A nanobody against a fungal Roadblock/LAMTOR2 domain

The surface this nanobody covers combines helical stretches, bearing both hydrophobic and acidic side chains, with an exposed strand and the loop that follows it. It belongs to a Roadblock/LAMTOR2 domain-containing protein from Polyporaceae. All structures and binding effects here come from a structure prediction model, so they are presumably reasonable estimates, but none is a measurement.

Target sequence: MLNLANLRTLLSRVLDPPTLHTVALFTPEGELVCCVSEPDKPKDLVRVIVGLSTEIWQETREQGAGRVDSQLGRLLVLPVEGQKKYDDDDPVFLLTLNSETSVPWDELEIKGRKLAEYLEKPAAQLTATSPTLTPPNCTPRGDRGAR

Starting nanobody: EVQLVESGGGLVQPGGSLRLSCAASGRTSGIRGQAWFRQAPGQEREFVAGIRMLFGVILYADSVRGRFTNSRDNSKNTLYLQMNSLRAEDTAVYYCAARNLFRLLGMKRPEGYAYWGQGTLVTVSS

Computed backbone of the complex, before any changes:
């Protein structure tokens, strides 16, 4: 089970104030799961970043990551996958790091991908408890003929 | 209506640099996104870099990230593409394009753009 306090601690470890100042974990549909932001940032910054990040992901998903510079600074949008490697399933979560543009892409990607990889095990546990998701190679035995 | 004019193409050696410009004129207040595309002989037009005016969001194709820098001078209505560390595979006609849509969706597709320049040739060769 995901523990929110543990998630906040894990997300906090990638921050590098003042330049790498915000990290958010959310669903591809834009539902915030957890975030950490430096205290001097506007309270609504995370909601703006989540909304923008879902747009970025939709345009860049074939590349496996979103990488943009903007008026909000630099945004790296990464998928957090479950243990499914069967192709084109949506990721369980998206992870966004927001920094100043002075943070090199190499540094941002190392930190972001390391965090995303660390989160894959908890994300897979959440997917395993989801009541509706079935793999393509499984037929519903218990509800055959149900509508 | 919007007119786009590219300039700055030329012949350059591998590892060299060029800076392309795209000057916009006409009803430029309706421009909400711009992009660079390129086309090599026998190839489809390929997205290179784009900017959405809302939040100033800049996107790059993976093949050029880190080597090319897309920027815009709003006072001159001019889009720039600084191309560094050029390679033979960067050889193409480069086109500037503009759209009236704020959406990010479709920014990497030629079909998402209403206005196009005539192109400027970039040749990277020894």
């Amino acid at each position: 089970m995901l523990n929110l306090a543990n998630l906040r601690t894990l997300l906090s470890r990638v921050l590098d104030p003042p330049t790498l100042h915000t990290v958010a974990l959310f669903t591809p549909e834009g539902e915030l799961v957890c975030c950490v932001s430096e205290p001097d940032k506007p309270k609504d910054l995370v909601r703006v970043i989540v909304g923008l990040s879902t747009e970025i992901w939709q345009e860049t998903r074939e590349q496996g990551a979103g990488r943009v510079d903007s008026q909000l600074g630099r945004l790296l949008v990464l998928p957090v996958e479950g243990q499914k490697k069967y192709d084109d399933d949506d990721p369980v979560f998206l992870l966004t790091l927001n920094s100043e543009t002075s943070v090199p892409w190499d540094e941002l990607e190392i930190k972001g991908r390391k965090l995303a990889e660390y989160l894959e095990k908890p994300a897979a546990q959440l997917t395993a408890t989801s009541p509706t998701l079935t793999p393509p190679n499984c037929t519903p035995r218990g509800d055959r003929g149900a509508r | 209506e919007v007119q786009l004019v590219e300039s700055g193409g030329g012949l350059v050696q591998p590892g060299g640099s060029l800076r392309l410009s795209c000057a916009a004129s006409g009803r430029t207040s309706g421009i909400r996104g711009q992009a660079w595309f390129r086309q090599a002989p026998g190839q489809e037009r390929e997205f290179v870099a784009g900017i959405r005016m809302l939040f100033g969001v800049i996107l790059y194709a993976d093949s050029v990230r880190g080597r090319f820098t897309n920027s815009r001078d709003n006072s001159k209505n001019t889009l720039y593409l600084q191309m560094n560390s050029l390679r033979a595979e960067d050889t193409a006609v480069y086109y500037c394009a503009a759209r009236n849509l704020f959406r990010l969706l479709g920014m990497k597709r030629p079909e998402g753009y209403a206005y196009w320049g005539q192109g400027t040739l970039v040749t990277v060769s020894s």

Residues are numbered sequentially along each chain, without an antibody numbering scheme. Every mutation is in the binder, and each mutant is built from and compared with the reference, the best design up to that point.

Problem: Ile58, in the binder's CDR2 loop, makes a backbone-to-backbone hydrogen bond with target Asp69. What does Ile58Pro do?

Solution: Computed binding goes down sharply, and the model cannot place the binder with confidence. Proline has no amide hydrogen to donate and restricts the backbone, so it probably disrupts the pairing with the target's strand.

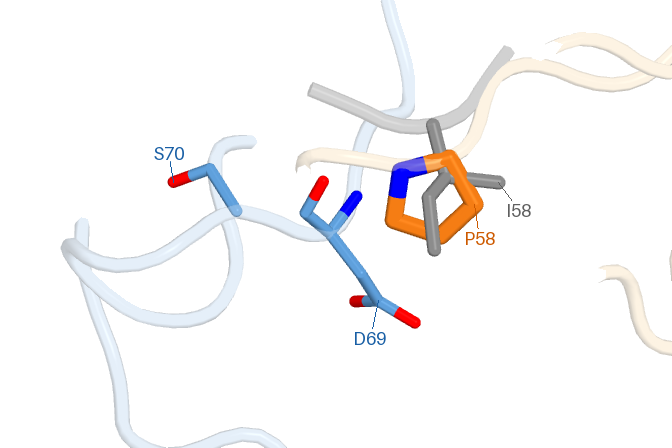
Ile58Pro near target Asp69 and Ser70, with the old side chain in gray, the new one in orange and target residues in blue. The close-ups each come from a single predicted structure, whose polar contacts are dashed; a bond that most other predictions lack is treated as absent in the text.

Problem: Met107, in CDR3, hydrogen-bonds through its backbone to target Glu59. How does Met107His compare?

Solution: It scores far below the reference and has no reliable docked position. Histidine could make the same backbone bond, so that contact does not explain the loss. Its rigid ring may fit the loop less well than flexible methionine.

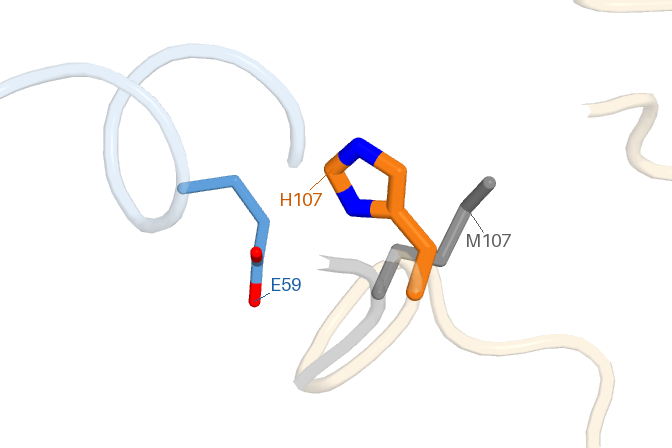
Met107His with target Glu59.

Problem: Gly56, in CDR2, only grazes target Asp69, Ser70 and Gln71. What follows from Gly56Leu?

Solution: Computed binding goes up, and this mutant becomes the reference. Leu56 rests against target Gln71, probably adding contact area that glycine cannot supply. The gain comes even though binder Lys108 loses its salt bridge to target Glu62.

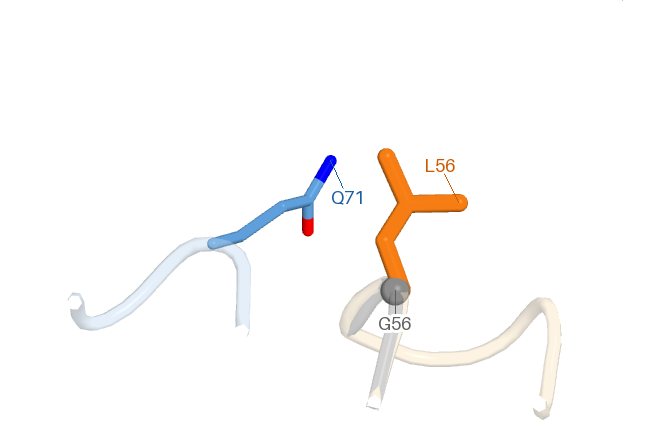
Gly56Leu with target Gln71.

Problem: Val57, in CDR2, sits against target Leu52 and Val68. What is the effect of Val57Lys?

Solution: The mutant scores far below the reference, with no dependable model of the complex. Lysine would bring a long, charged side chain into a hydrophobic patch, where shedding its water is likely to be costly.

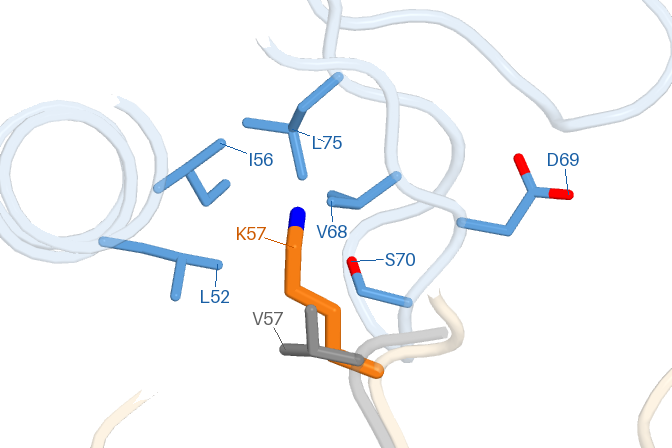
Val57Lys among target Leu52, Ile56, Val68, Asp69, Ser70 and Leu75.

Problem: With the same valine still against target Leu52 and Val68, how does Val57Ala fare?

Solution: Computed binding again goes down steeply, and the binder's placement is uncertain. Alanine is nonpolar but probably too short to fill the space. Together with the lysine result, this suggests that both size and hydrophobicity matter here.

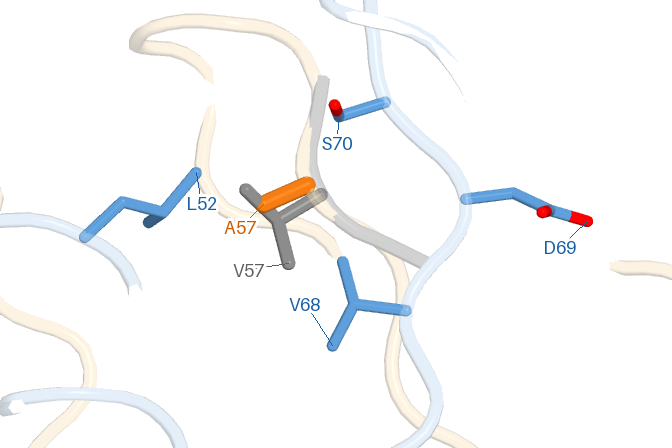
Val57Ala with target Leu52, Val68, Asp69 and Ser70.

Problem: Leu59, also in CDR2, leans on target Val68. What happens with Leu59Val?

Solution: It scores below the reference. The new valine hardly reaches target Val68, so the shorter side chain seems to give up useful hydrophobic contact.

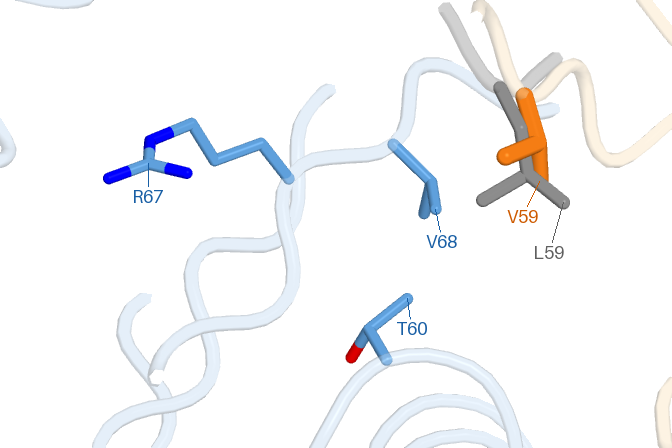
Leu59Val with target Thr60, Arg67 and Val68.

Problem: Phe55, in CDR2, lies against target Val48, and its backbone hydrogen-bonds to that of target Gln71. What does Phe55Gly do?

Solution: A large drop in computed binding follows, and the model settles on no clear arrangement. Glycine removes the ring's contact and adds flexibility, which may unsettle the backbone bond too.

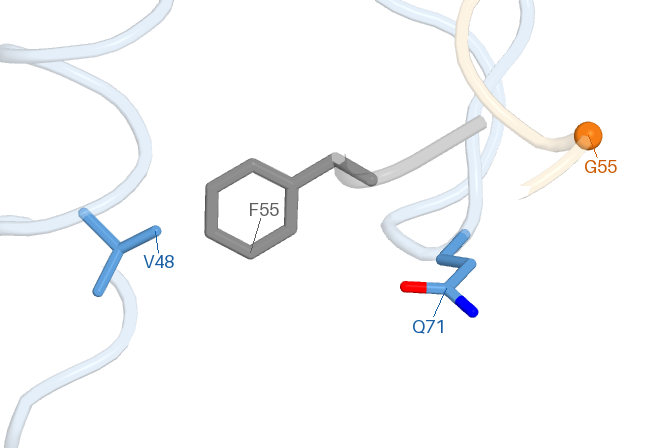
Phe55Gly with target Val48 and Gln71.

Problem: Starting again from Phe55, with its contacts to target Val48 and Gln71, what comes of Phe55Thr?

Solution: This mutant also scores far below the reference and cannot be docked convincingly. Threonine is small, polar and branched close to the backbone, so it may suit neither the hydrophobic surroundings nor the shape of the loop.

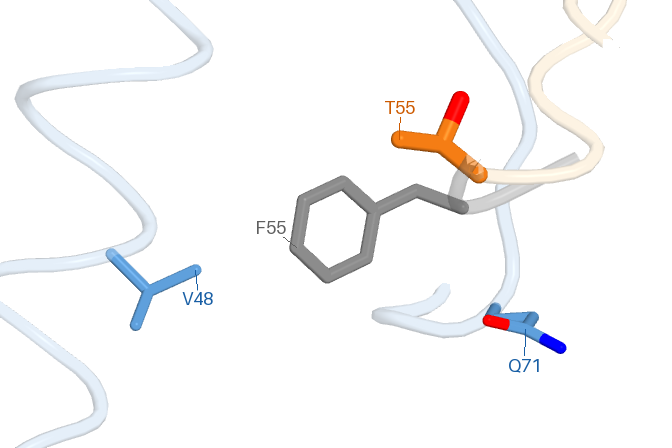
Phe55Thr with target Val48 and Gln71.

Problem: In CDR2, Arg52 forms a salt bridge with target Glu55, and Val57 contacts target Leu52 and Val68. In CDR3, Leu105 touches target Gln58. What is the result of Arg52Thr/Val57Tyr/Leu105Phe?

Solution: Computed binding goes down a long way, leaving no trustworthy complex. Threonine cannot keep the salt bridge, and the aromatic rings may crowd their sites, but the blame cannot be assigned to any one mutation.

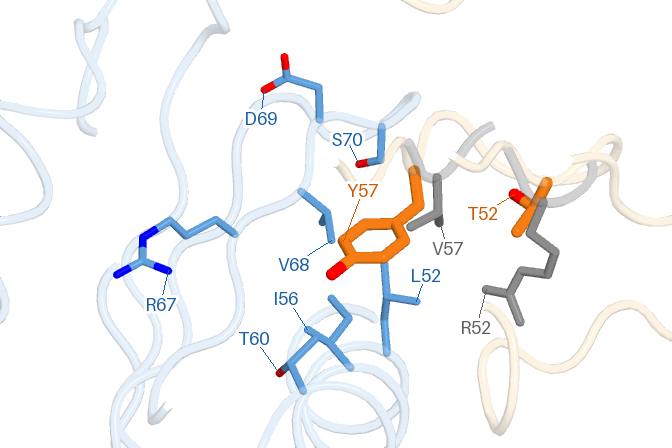
Val57Tyr and Arg52Thr, with target residues including Leu52, Ile56, Thr60 and Val68.

Problem: In CDR2, Phe55 contacts target Val48 and bonds to the backbone of target Gln71, Leu56 rests on that glutamine, and Ile58 pairs with the backbone of target Asp69. How does Phe55Leu/Leu56Asp/Ile58Lys compare?

Solution: It scores above the reference and replaces it, so all three mutations carry forward. Leu55 and Lys58 keep the backbone bonds and Asp56 still lies against target Gln71, while the contact with target Val48 fades. These contacts do not explain the gain, and no mutation can be credited alone. The result does suggest that position 55 needs no aromatic ring, and that position 58 accepts a very different side chain if the backbone can still pair.

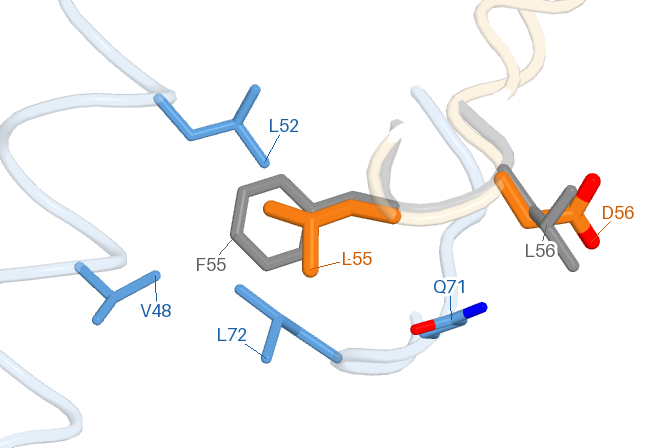
Phe55Leu and Leu56Asp with target Val48, Leu52, Gln71 and Leu72.

Problem: Lys108, in CDR3, lies against target Glu59, bonds to it through the binder's backbone, and hydrogen-bonds to target Gln63. What does Lys108Gln do?

Solution: Computed binding goes up substantially, making this the new reference. Gln108 retains those interactions and adds hydrogen bonds to the side chain and backbone of target Glu59. Binder Leu59 now reaches target Thr60, and binder Met107 settles against target Glu59. The shorter amide, which can both donate and accept hydrogen bonds, probably lets the binder sit closer to the helix. With the salt bridge to target Glu62 already gone, lysine's charge may have been contributing little.

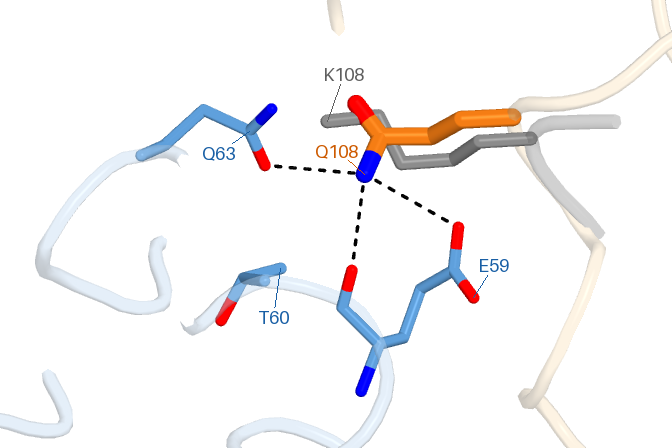
Lys108Gln with target Glu59, Thr60 and Gln63.

Problem: Gln34 in CDR1 and Met53 in CDR2 make no lasting contact with the target, while Gln108 in CDR3 hydrogen-bonds to target Glu59 and Gln63. What follows from Gln34Met/Met53Phe/Gln108Arg?

Solution: The mutant scores far below the reference. Met34 and Phe53 likewise make no lasting contact. Arg108 touches target Glu59 and Gln63, keeping the backbone bond to the former and a hydrogen bond to the latter, but glutamine's extra bonds to Glu59 disappear. So does the packing of binder Leu59 on target Thr60 and of binder Met107 on target Glu59. This fits the idea that a long, basic side chain at 108 loosens the fit, although the other mutations could also harm the binder's own structure.

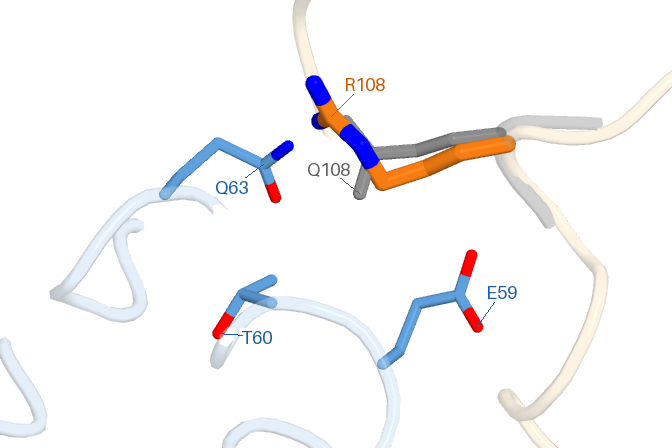
Gln108Arg with target Glu59, Thr60 and Gln63.

Problem: Arg103, in CDR3, just brushes target Glu55. What is the effect of Arg103Leu?

Solution: Computed binding goes down. Leu103 has no persistent contact with the target. Arginine may help through longer-range attraction to the acidic helix, which leucine cannot offer.

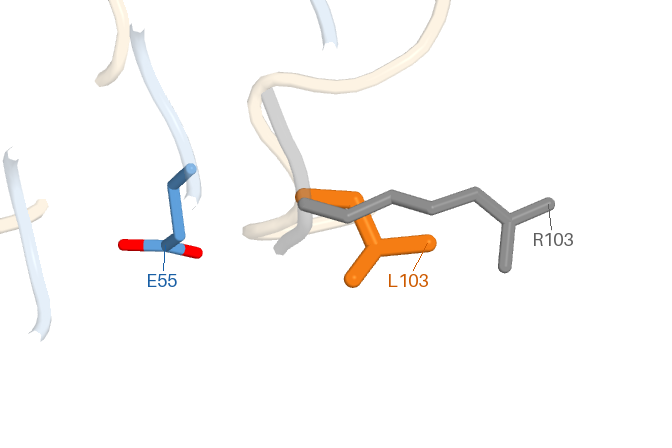
Arg103Leu with target Glu55.

Problem: Leu55, in CDR2, hydrogen-bonds through its backbone to the backbone of target Gln71. How does Leu55Gly fare?

Solution: It scores far below the reference. Gly55 loses the bond and only skims target Gln71, and a new backbone hydrogen bond from binder Leu104 to target Glu55 does not compensate. Since phenylalanine and leucine both serve here while glycine and threonine do not, a sizeable hydrophobic side chain may be what holds this part of the loop in position.

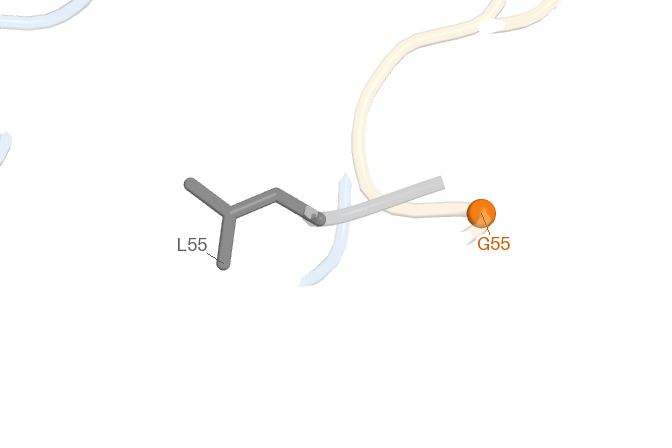
The Leu55Gly mutation in the binder.

Problem: Binder Arg103 still makes only glancing contact with target Glu55. What happens with Arg103Pro?

Solution: Computed binding goes down heavily, and the model loses confidence in where the binder sits. Proline removes the positive charge, as leucine does, and its constrained backbone may also distort the CDR3 segment that meets the helix.

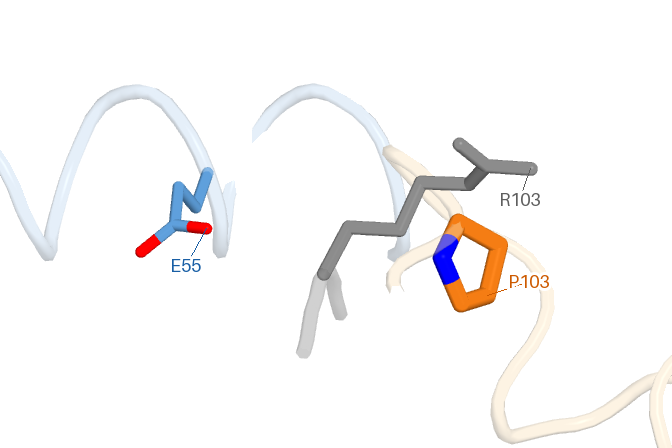
Arg103Pro with target Glu55.

The best design overall is the Lys108Gln mutant, which differs from the start by Phe55Leu/Gly56Asp/Ile58Lys/Lys108Gln. Its computed binding is far above that of the starting nanobody, and its interface is predicted with confidence.

Final nanobody: EVQLVESGGGLVQPGGSLRLSCAASGRTSGIRGQAWFRQAPGQEREFVAGIRMLLDVKLYADSVRGRFTNSRDNSKNTLYLQMNSLRAEDTAVYYCAARNLFRLLGMQRPEGYAYWGQGTLVTVSS

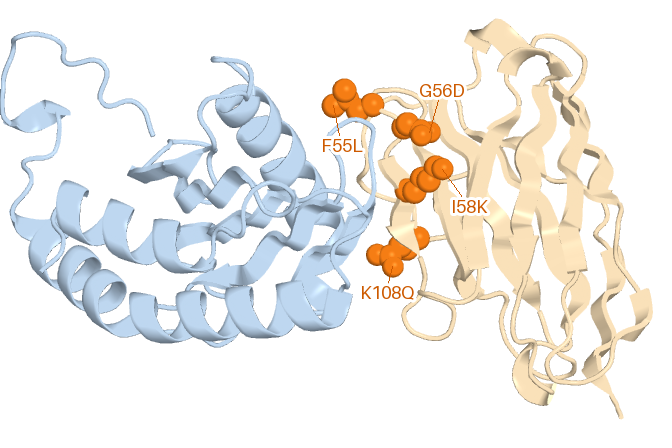
The whole final complex, with the target in pale blue, the binder in pale orange and the side chains that differ from the start as orange spheres.

Against this target, the predictions favor a CDR2 whose backbone pairs with target Gln71 and Asp69 through binder positions 55 and 58. They favor a sizeable hydrophobic residue at 55, leucine or aspartate at 56 to lie against target Gln71, valine at 57 to fit target Leu52 and Val68, and leucine at 59 to reach target Thr60 and Val68.

Along the target's helix, the favored CDR3 offers backbone hydrogen bonds from positions 106 to 108 to target Glu59, with methionine at 107 and a neutral glutamine at 108 that bonds to target Glu59 and Gln63. It keeps Arg103 near target Glu55. The best model also has binder Arg52 in a salt bridge with that glutamate, binder Leu104 against target Glu55 and Ile56, and framework Asp62 paired with target Arg67, though none of these three is tested alone.

The predictions argue against proline at binder position 58 or 103, glycine or threonine at 55, a smaller or charged residue at 57, a shorter one at 59, histidine at 107 and leucine at 103. At 108, they favor a well-fitting hydrogen-bonding group over a long, positively charged one, even beside an acidic helix.